# Redesigning a minibinder for flagellin N-methylase

The target is flagellin N-methylase from Eubacteriales: MINWKRIYRLLEDVTPLAADCGKICGAACCSEWEQGVGMYLLPGEEVMFNKNEEWLCWQEHSTEEYEFCPSWTGSVSFVSCNGACPRDKRPFACRTFPVVPYLTPDGNLEMRLDQAASLLCPLVKAGDLGLLERRFLVRARLAWEELLQEPLIRDDVEWESRRLDREQGEPWKKMF

The starting minibinder is: HEFVERFELEFGRLEEEIRERVNHMSEEEILEEAREFMERLRDREGGEEDEELNEFLEGAFESFRFLVERFFRRYMPPQ

Co-folded model of the target and the binder:
Amino acid sequence: MINWKRIYRLLEDVTPLAADCGKICGAACCSEWEQGVGMYLLPGEEVMFNKNEEWLCWQEHSTEEYEFCPSWTGSVSFVSCNGACPRDKRPFACRTFPVVPYLTPDGNLEMRLDQAASLLCPLVKAGDLGLLERRFLVRARLAWEELLQEPLIRDDVEWESRRLDREQGEPWKKMF
Amino acid sequence: HEFVERFELEFGRLEEEIRERVNHMSEEEILEEAREFMERLRDREGGEEDEELNEFLEGAFESFRFLVERFFRRYMPPQ
Repeated sequence: MINWKRIYRLLEDVTPLAADCGKICGAACCSEWEQGVGMYLLPGEEVMFNKNEEWLCWQEHSTEEYEFCPSWTGSVSFVSCNGACPRDKRPFACRTFPVVPYLTPDGNLEMRLDQAASLLCPLVKAGDLGLLERRFLVRARLAWEELLQEPLIRDDVEWESRRLDREQGEPWKKMF
Repeated sequence: HEFVERFELEFGRLEEEIRERVNHMSEEEILEEAREFMERLRDREGGEEDEELNEFLEGAFESFRFLVERFFRRYMPPQ
């Protein structure tokens, strides 16, 4: 049901910053990573990839080894680059890095900075979505609105959102 | 309050140093550096008897551990 080519196209000509985000963030999101660093694919996203390409390292993992939602059973595909990734073949997670979806308890979609990416991207540490290009944020939101129509993807985003609710970010700021 | 601001500056510097090396560090190495940072700060600021300091530092470490664990699970899963 997901038109993955349209999803990829929504994010083809935008970046989190007007300048090259990868050089600002240091380790670059997918193009210069080593040692198996990469991204998990969303359910169904595998259709965008040819496993035989020379630049592509493909792994399958059990969804039970990580905190994917309970309805996502079996295996998940993890992709990483053997060298520089072709920009037009980046997985969706790389195209939207460092932005992730959050579903409020009322079911409203919000775009948020992935706090886990703070070890890669200083923009996450700053904590301000306003530093990112507005067009990038609009396109990421449009893509996620379409993706959330897929029940499994919505379940996973909801699961992750509720787990984030249980975690309070930087609780030491409240103690003093 | 001034302590929290000082903590954020100093821990932020550690995070920047880790970010420059993260491609060459294991999860355990990153957590060990953070733990050592918290221990050094505890010793400097009053030692193990300051309950508010200890609670703050334990909370900060656990929050950082959570971020590191999610970082590795999301971007560098075990082989």

Nothing here comes from a binding experiment; every structure and outcome is a computed prediction.

## 1. E8S

Problem: Is the E8S variant predicted to improve on the starting design?

Solution: No, they are roughly equal. E8, in the binder's first helix, has no lasting contact with the target. Serine adds a hydrogen bond to the backbone of target M175 without evident benefit, so the start remains the running best.

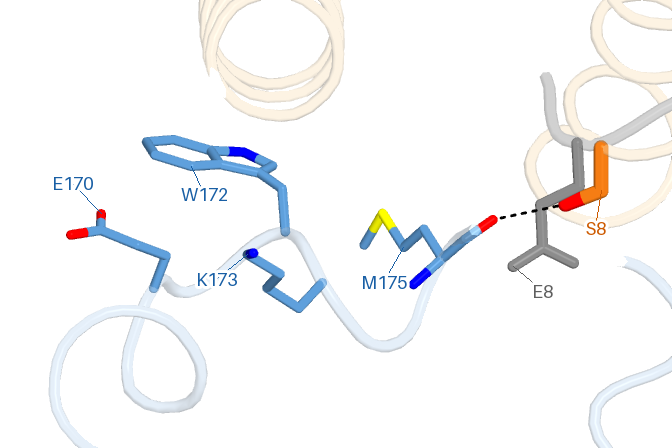
E8S near target W172 and M175, with the old side chain gray, the new one orange and target residues blue. Throughout, dashed lines are the polar contacts of just the one model drawn; some don't hold up in repeat predictions, and the text doesn't count them.

## 2. F56I

Problem: Is F56I expected to make the binder stickier?

Solution: No, it is predicted to be about equally sticky. From helix 3, binder F56 rests against target W172 and M175. Isoleucine keeps only the M175 contact, suggesting that a smaller hydrophobic group suffices. F56 stays.

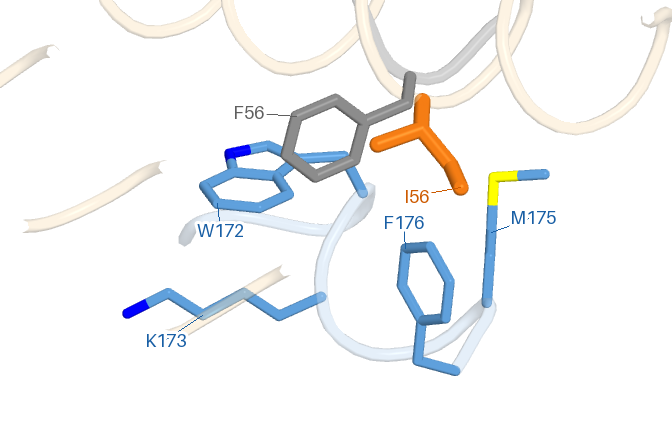
F56I near target W172, M175 and F176.

## 3. R70K

Problem: In the model, does R70K tighten or loosen the complex?

Solution: Neither; modelled binding is essentially unchanged. Lysine preserves this helix 3 position's salt bridge to target E160, no longer sits near the target's positive R163, and meets its A116. Either positive side chain seems adequate, and R70 stays.

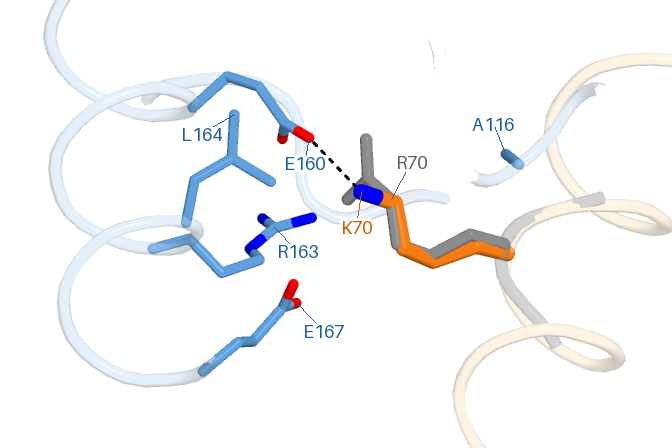
R70K with target A116, E160 and R163.

## 4. Y75Q

Problem: After Y75Q, is the binder predicted to attach better?

Solution: No, predicted attachment weakens. At the end of helix 3, binder Y75 nestles against target M39, F97 and L120, hydrogen-bonds to D114 and pairs backbones with G38. With glutamine, the binder cannot be placed reliably. Glutamine can form hydrogen bonds, but probably cannot replace the ring's broad nonpolar surface. Y75 stays.

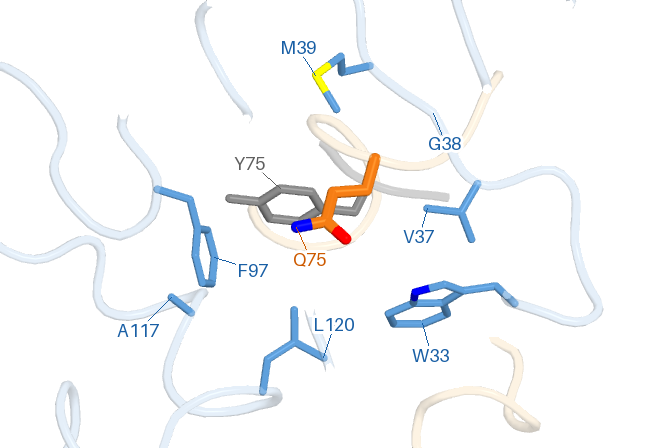
Y75Q among target G38, M39, F97 and L120.

## 5. E8R

Problem: Is E8R a predicted improvement on the running best?

Solution: No, it comes out roughly equal. Where glutamate has no steady partner, arginine only grazes target K174 and M175. Charge seems to matter little at this edge of the interface, and the replacement is set aside.

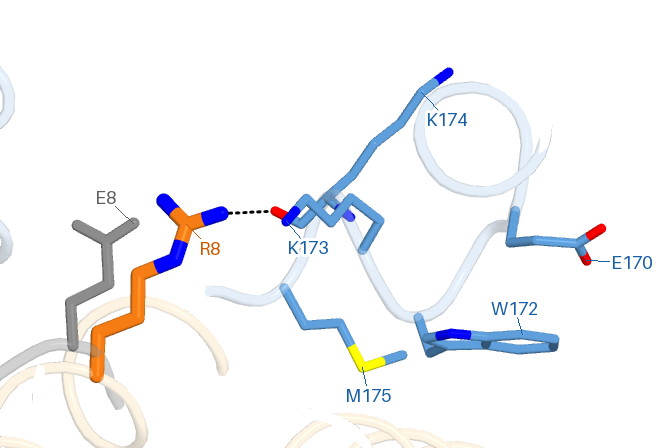
E8R near target K173, K174 and M175.

## 6. R19I/F56S/R74V/P78W

Problem: Does R19I/F56S/R74V/P78W make the modelled binder stickier?

Solution: No, it is predicted to be far less sticky, with no dependable binding position. In the running best, R19 in helix 1 hydrogen-bonds to the target's S118 backbone and lies along its L119, L120 and P122. R74 in helix 3 forms salt bridges with target D114 and E160, F56 covers target W172 and M175, and P78 in the tail meets target Y66. Losing the arginines' polar bonds could be costly, but no single replacement can be blamed. None is kept.

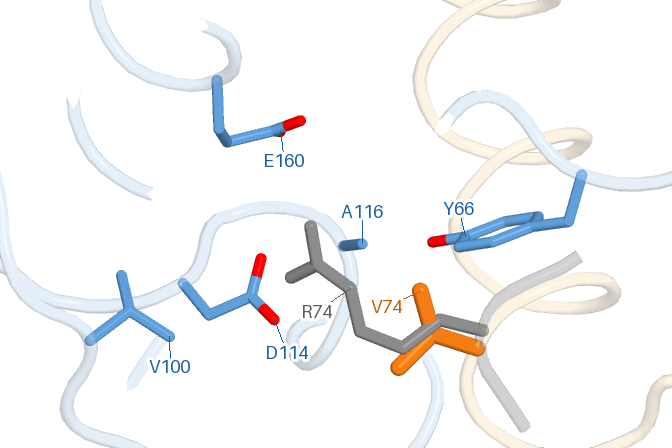
R74V with target D114, A116 and E160.

## 7. N23Y

Problem: Does N23Y tighten or loosen the computed complex?

Solution: It tightens the computed complex. In the loop after helix 1, binder N23 makes a backbone hydrogen bond to target Q35. Tyrosine instead lies against target V37 and L120, and covering these nonpolar side chains plausibly outweighs the lost bond. This variant becomes the running best.

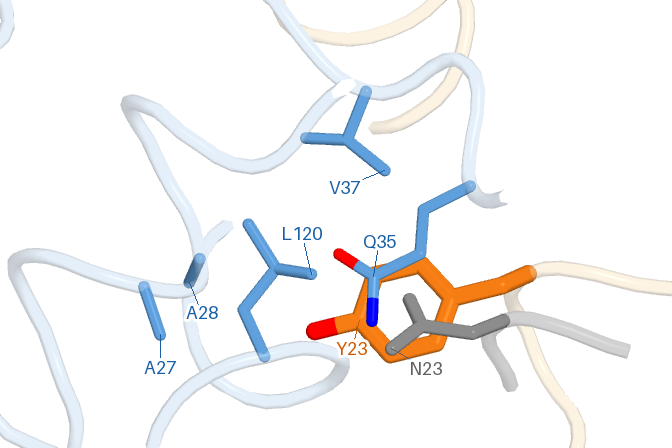
N23Y near target Q35, V37 and L120.

## 8. S63W

Problem: With S63W, is the binder expected to attach better than before?

Solution: No, it is expected to attach less well. Binder S63 in helix 3 just brushes target W172, whereas tryptophan reaches target Q115, E167, G169 and E170. Despite some gains elsewhere, binder E8, E55 and F56 lose their respective contacts with target K173, M175 and F176. The bulky ring may displace this end of the target. S63 stays.

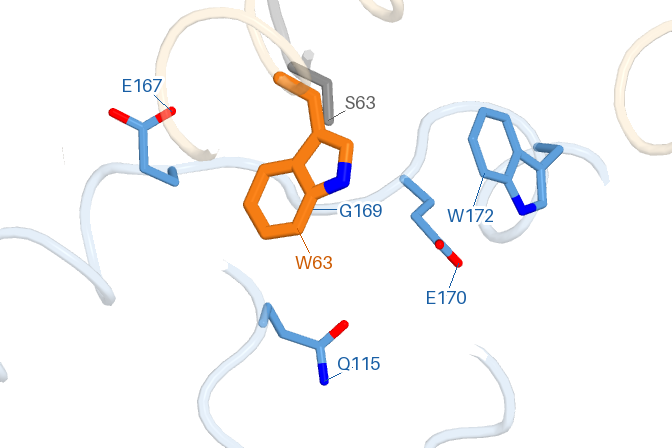
S63W with target Q115, E167 and W172.

## 9. R19W/E55Y/P77L

Problem: Is R19W/E55Y/P77L predicted to improve on the running best?

Solution: No, it is a large step backward and is dropped. Beforehand, binder R19 engages target S118, L119, L120 and P122, E55 in helix 3 touches target M175, and P77 in the tail meets target Q59 and F78. The variant's placement is too uncertain to show new contacts or single out a cause.

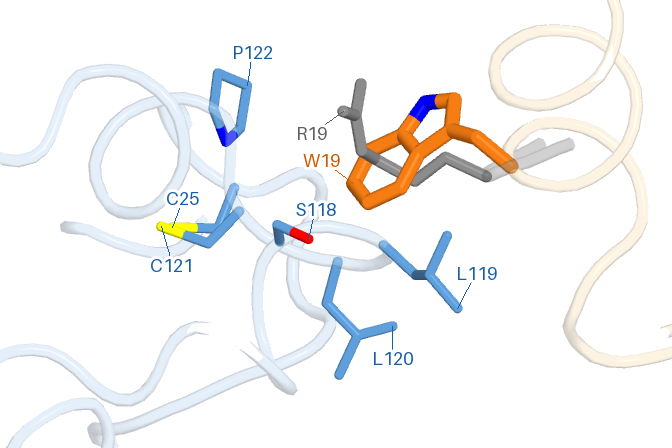
R19W beside target S118, L119, L120 and P122.

## 10. E5L/Y23N/M76H

Problem: Should we expect E5L/Y23N/M76H to make the binder stickier?

Solution: No, the prediction is a less sticky binder. Position 5 in helix 1 has no steady contact either way. Asparagine only skims target V37 and L120, which tyrosine covers, and histidine in the tail trades methionine's hold on target G36 and V37 for glancing contacts. Undoing N23Y probably contributes, and the running best stands.

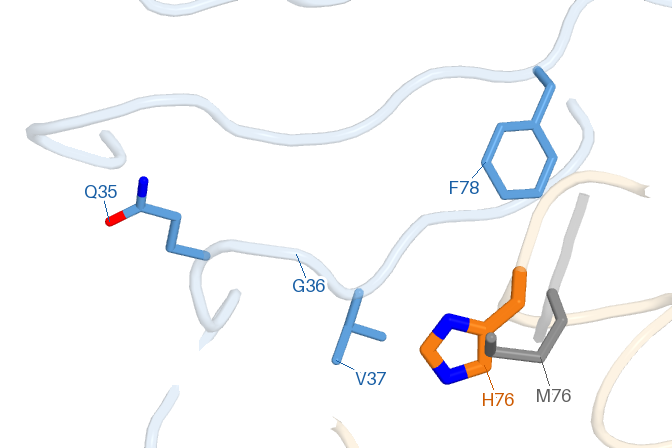
M76H near target G36, V37 and F78.

## 11. E15Q/R19M/M76Y

Problem: In the model, does E15Q/R19M/M76Y tighten or loosen the complex?

Solution: Neither; modelled binding stays about level. In helix 1, Q15 touches target K125 without the former salt bridge, but binder E16 forms one, perhaps compensating. M19 loses the hydrogen bond to target S118 yet still meets L119 and P122, hinting that a long, flexible chain does much of arginine's job. Y76 retains target V37. The set is not adopted.

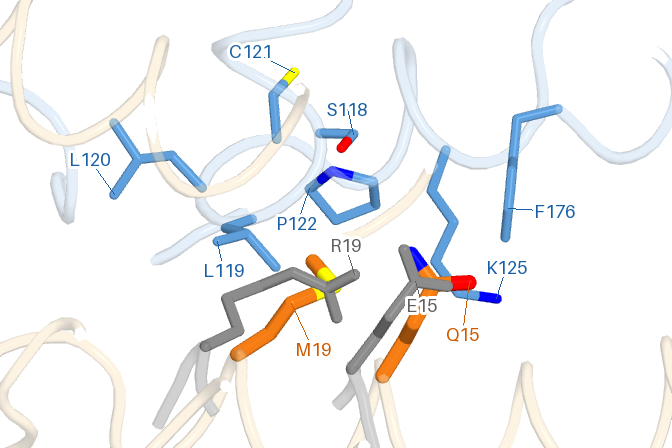
R19M and E15Q with target S118, L119, P122 and K125.

## 12. S63A

Problem: After S63A, does the modelled binder attach better?

Solution: No, predicted attachment is about as before. Alanine settles against target W172 and F176, where serine only brushes W172. Lost contacts elsewhere, including binder E8's salt bridge to target K173, may offset this. The running best is unchanged.

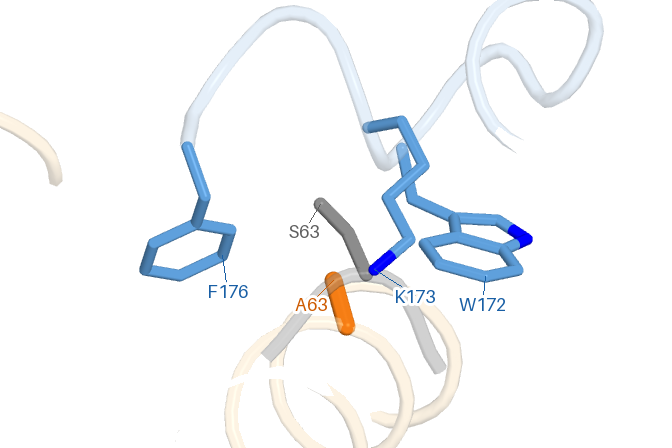
S63A near target W172 and F176.

## 13. L67Y/R73Y/M76Q

Problem: Do the predictions put L67Y/R73Y/M76Q ahead of the running best?

Solution: No, it is a step backward. In helix 3, Y67 exchanges target L119 for L164, while Y73 keeps target Y66 and adds Y40 and F78. Q76 moves from target G36 and V37 to G38 and M39. The whole binder shifts, however, and its Y23 loses target V37, so the new contacts may come at the cost of a better overall fit. None is kept.

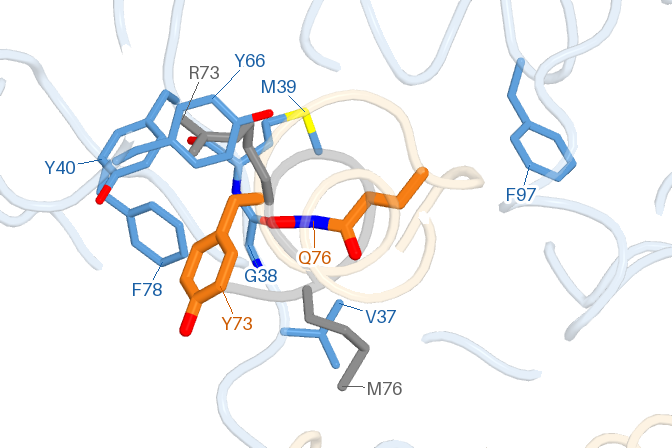
R73Y and M76Q near target G38, Y40 and Y66, with the old binder laid onto the new pose.

## 14. E55D/L67G/P77I

Problem: Is E55D/L67G/P77I predicted to make the binder stickier?

Solution: No, it is far less sticky in the model. D55 hardly reaches target M175, and G67 retains only a trace of leucine's contact with target Q115, A116 and L119. I77 keeps target F78 and gains a backbone hydrogen bond with G36. Glycine removes a side chain and tends to destabilize helices, making it a plausible but unproven culprit. The variant is dropped.

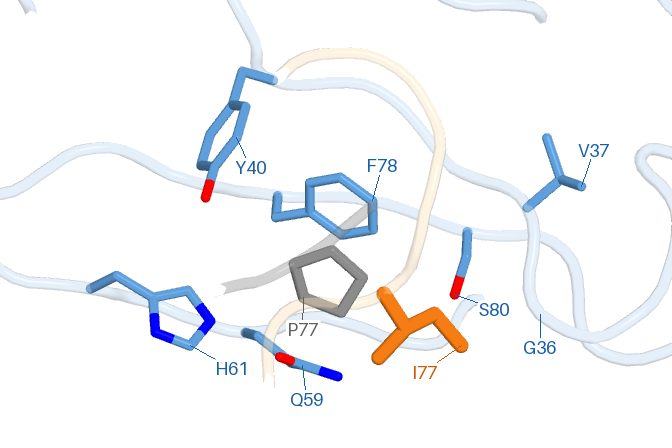
P77I among target G36, Q59 and F78.

## 15. E52N/E69A/F71Y

Problem: Does E52N/E69A/F71Y tighten or loosen the predicted complex?

Solution: Neither; predicted binding is much the same, as are the contacts at these helix 3 positions. Residue 52 still touches target F176, residue 69 still lacks a steady partner, and either ring at 71 lies against target L119 and L120. The running best stands.

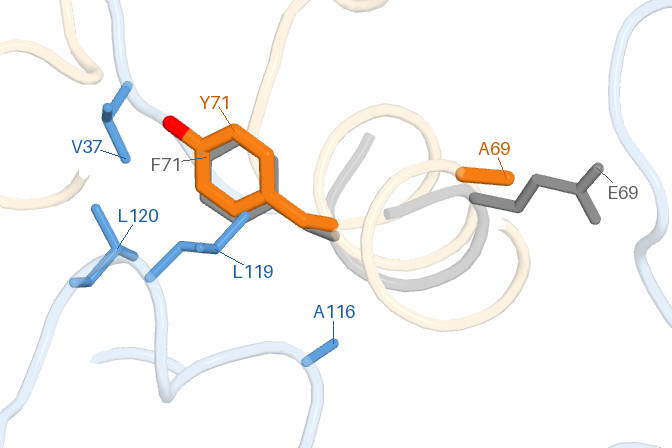
F71Y and E69A with target A116, L119 and L120.

## 16. S63Q/F66L/L67I/M76R

Problem: After S63Q/F66L/L67I/M76R, is the binder expected to attach better?

Solution: Yes, predicted attachment improves. Q63 meets target W172 more fully than serine does. The other three lose partners: L66 in helix 3 keeps target E167, I67 keeps target Q115, and R76 keeps target V37. Elsewhere, binder F64 gains target L119, and binder P78 makes a backbone hydrogen bond to target Y66. These mixed changes do not clearly explain the gain. All four replacements enter the running best.

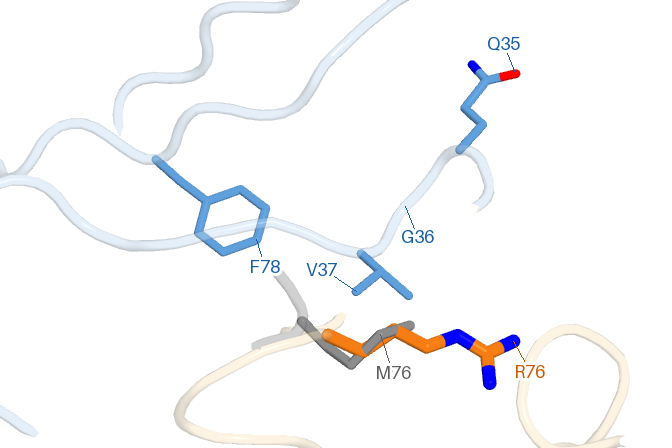
M76R near target G36, V37 and F78.

## 17. E8R/E15M/F37M

Problem: Is E8R/E15M/F37M predicted to improve on the running best?

Solution: Yes, it is an improvement. Position 8, previously unengaged, now rests against target F176. M15 trades a salt bridge with target K125 for contact with S118 and L119, while position 37 in helix 2 stays out of the interface. Binder H24 gains a hydrogen bond to target E34, and binder E69 a salt bridge to target R166. Added nonpolar contact may help, but credit cannot be divided, and E8R alone was neutral in the starting design. All three are kept.

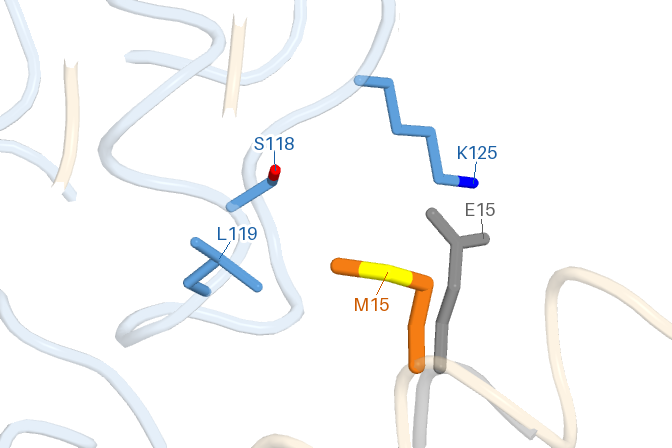
E15M with target S118, L119 and K125.

## What this target wants

The overall best design carries E8R/E15M/N23Y/F37M/S63Q/F66L/L67I/M76R and is predicted to bind far better than the start, with a confidently modelled interface.

Its sequence is: HEFVERFRLEFGRLMEEIRERVYHMSEEEILEEAREMMERLRDREGGEEDEELNEFLEGAFEQFRLIVERFFRRYRPPQ

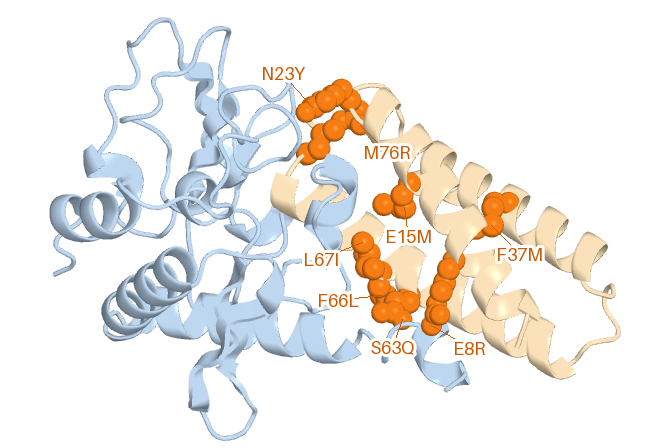
The final complex, with the target pale blue, the binder pale orange and side chains that differ from the start as orange spheres.

The predictions favor covering the target's nonpolar surface around V37, M39, F97, L119 and L120. The clearest evidence, from single replacements, supports tyrosines at binder positions 23 and 75. Around them, the models suggest an aromatic ring at 71, leucine or isoleucine at 67, and long, flexible side chains such as methionine at 15 and arginine or methionine at 19.

In the final model, binder R70, R73 and R74 pair with the target's acidic D114, E160 and E167, which argues for positive charge along that stretch. A hydrophobic residue at binder position 56 meets target M175, and the binder's prolines at 77 and 78 fit against the aromatic patch around target Y66.

The predictions disfavor glutamine at binder position 75 and tryptophan at 63, where smaller residues are tolerated. Isoleucine or tryptophan at 19, glycine or tyrosine at 67, and replacements of R74, P77 or P78 also deserve caution, although each appears only alongside other changes in variants predicted to bind less well.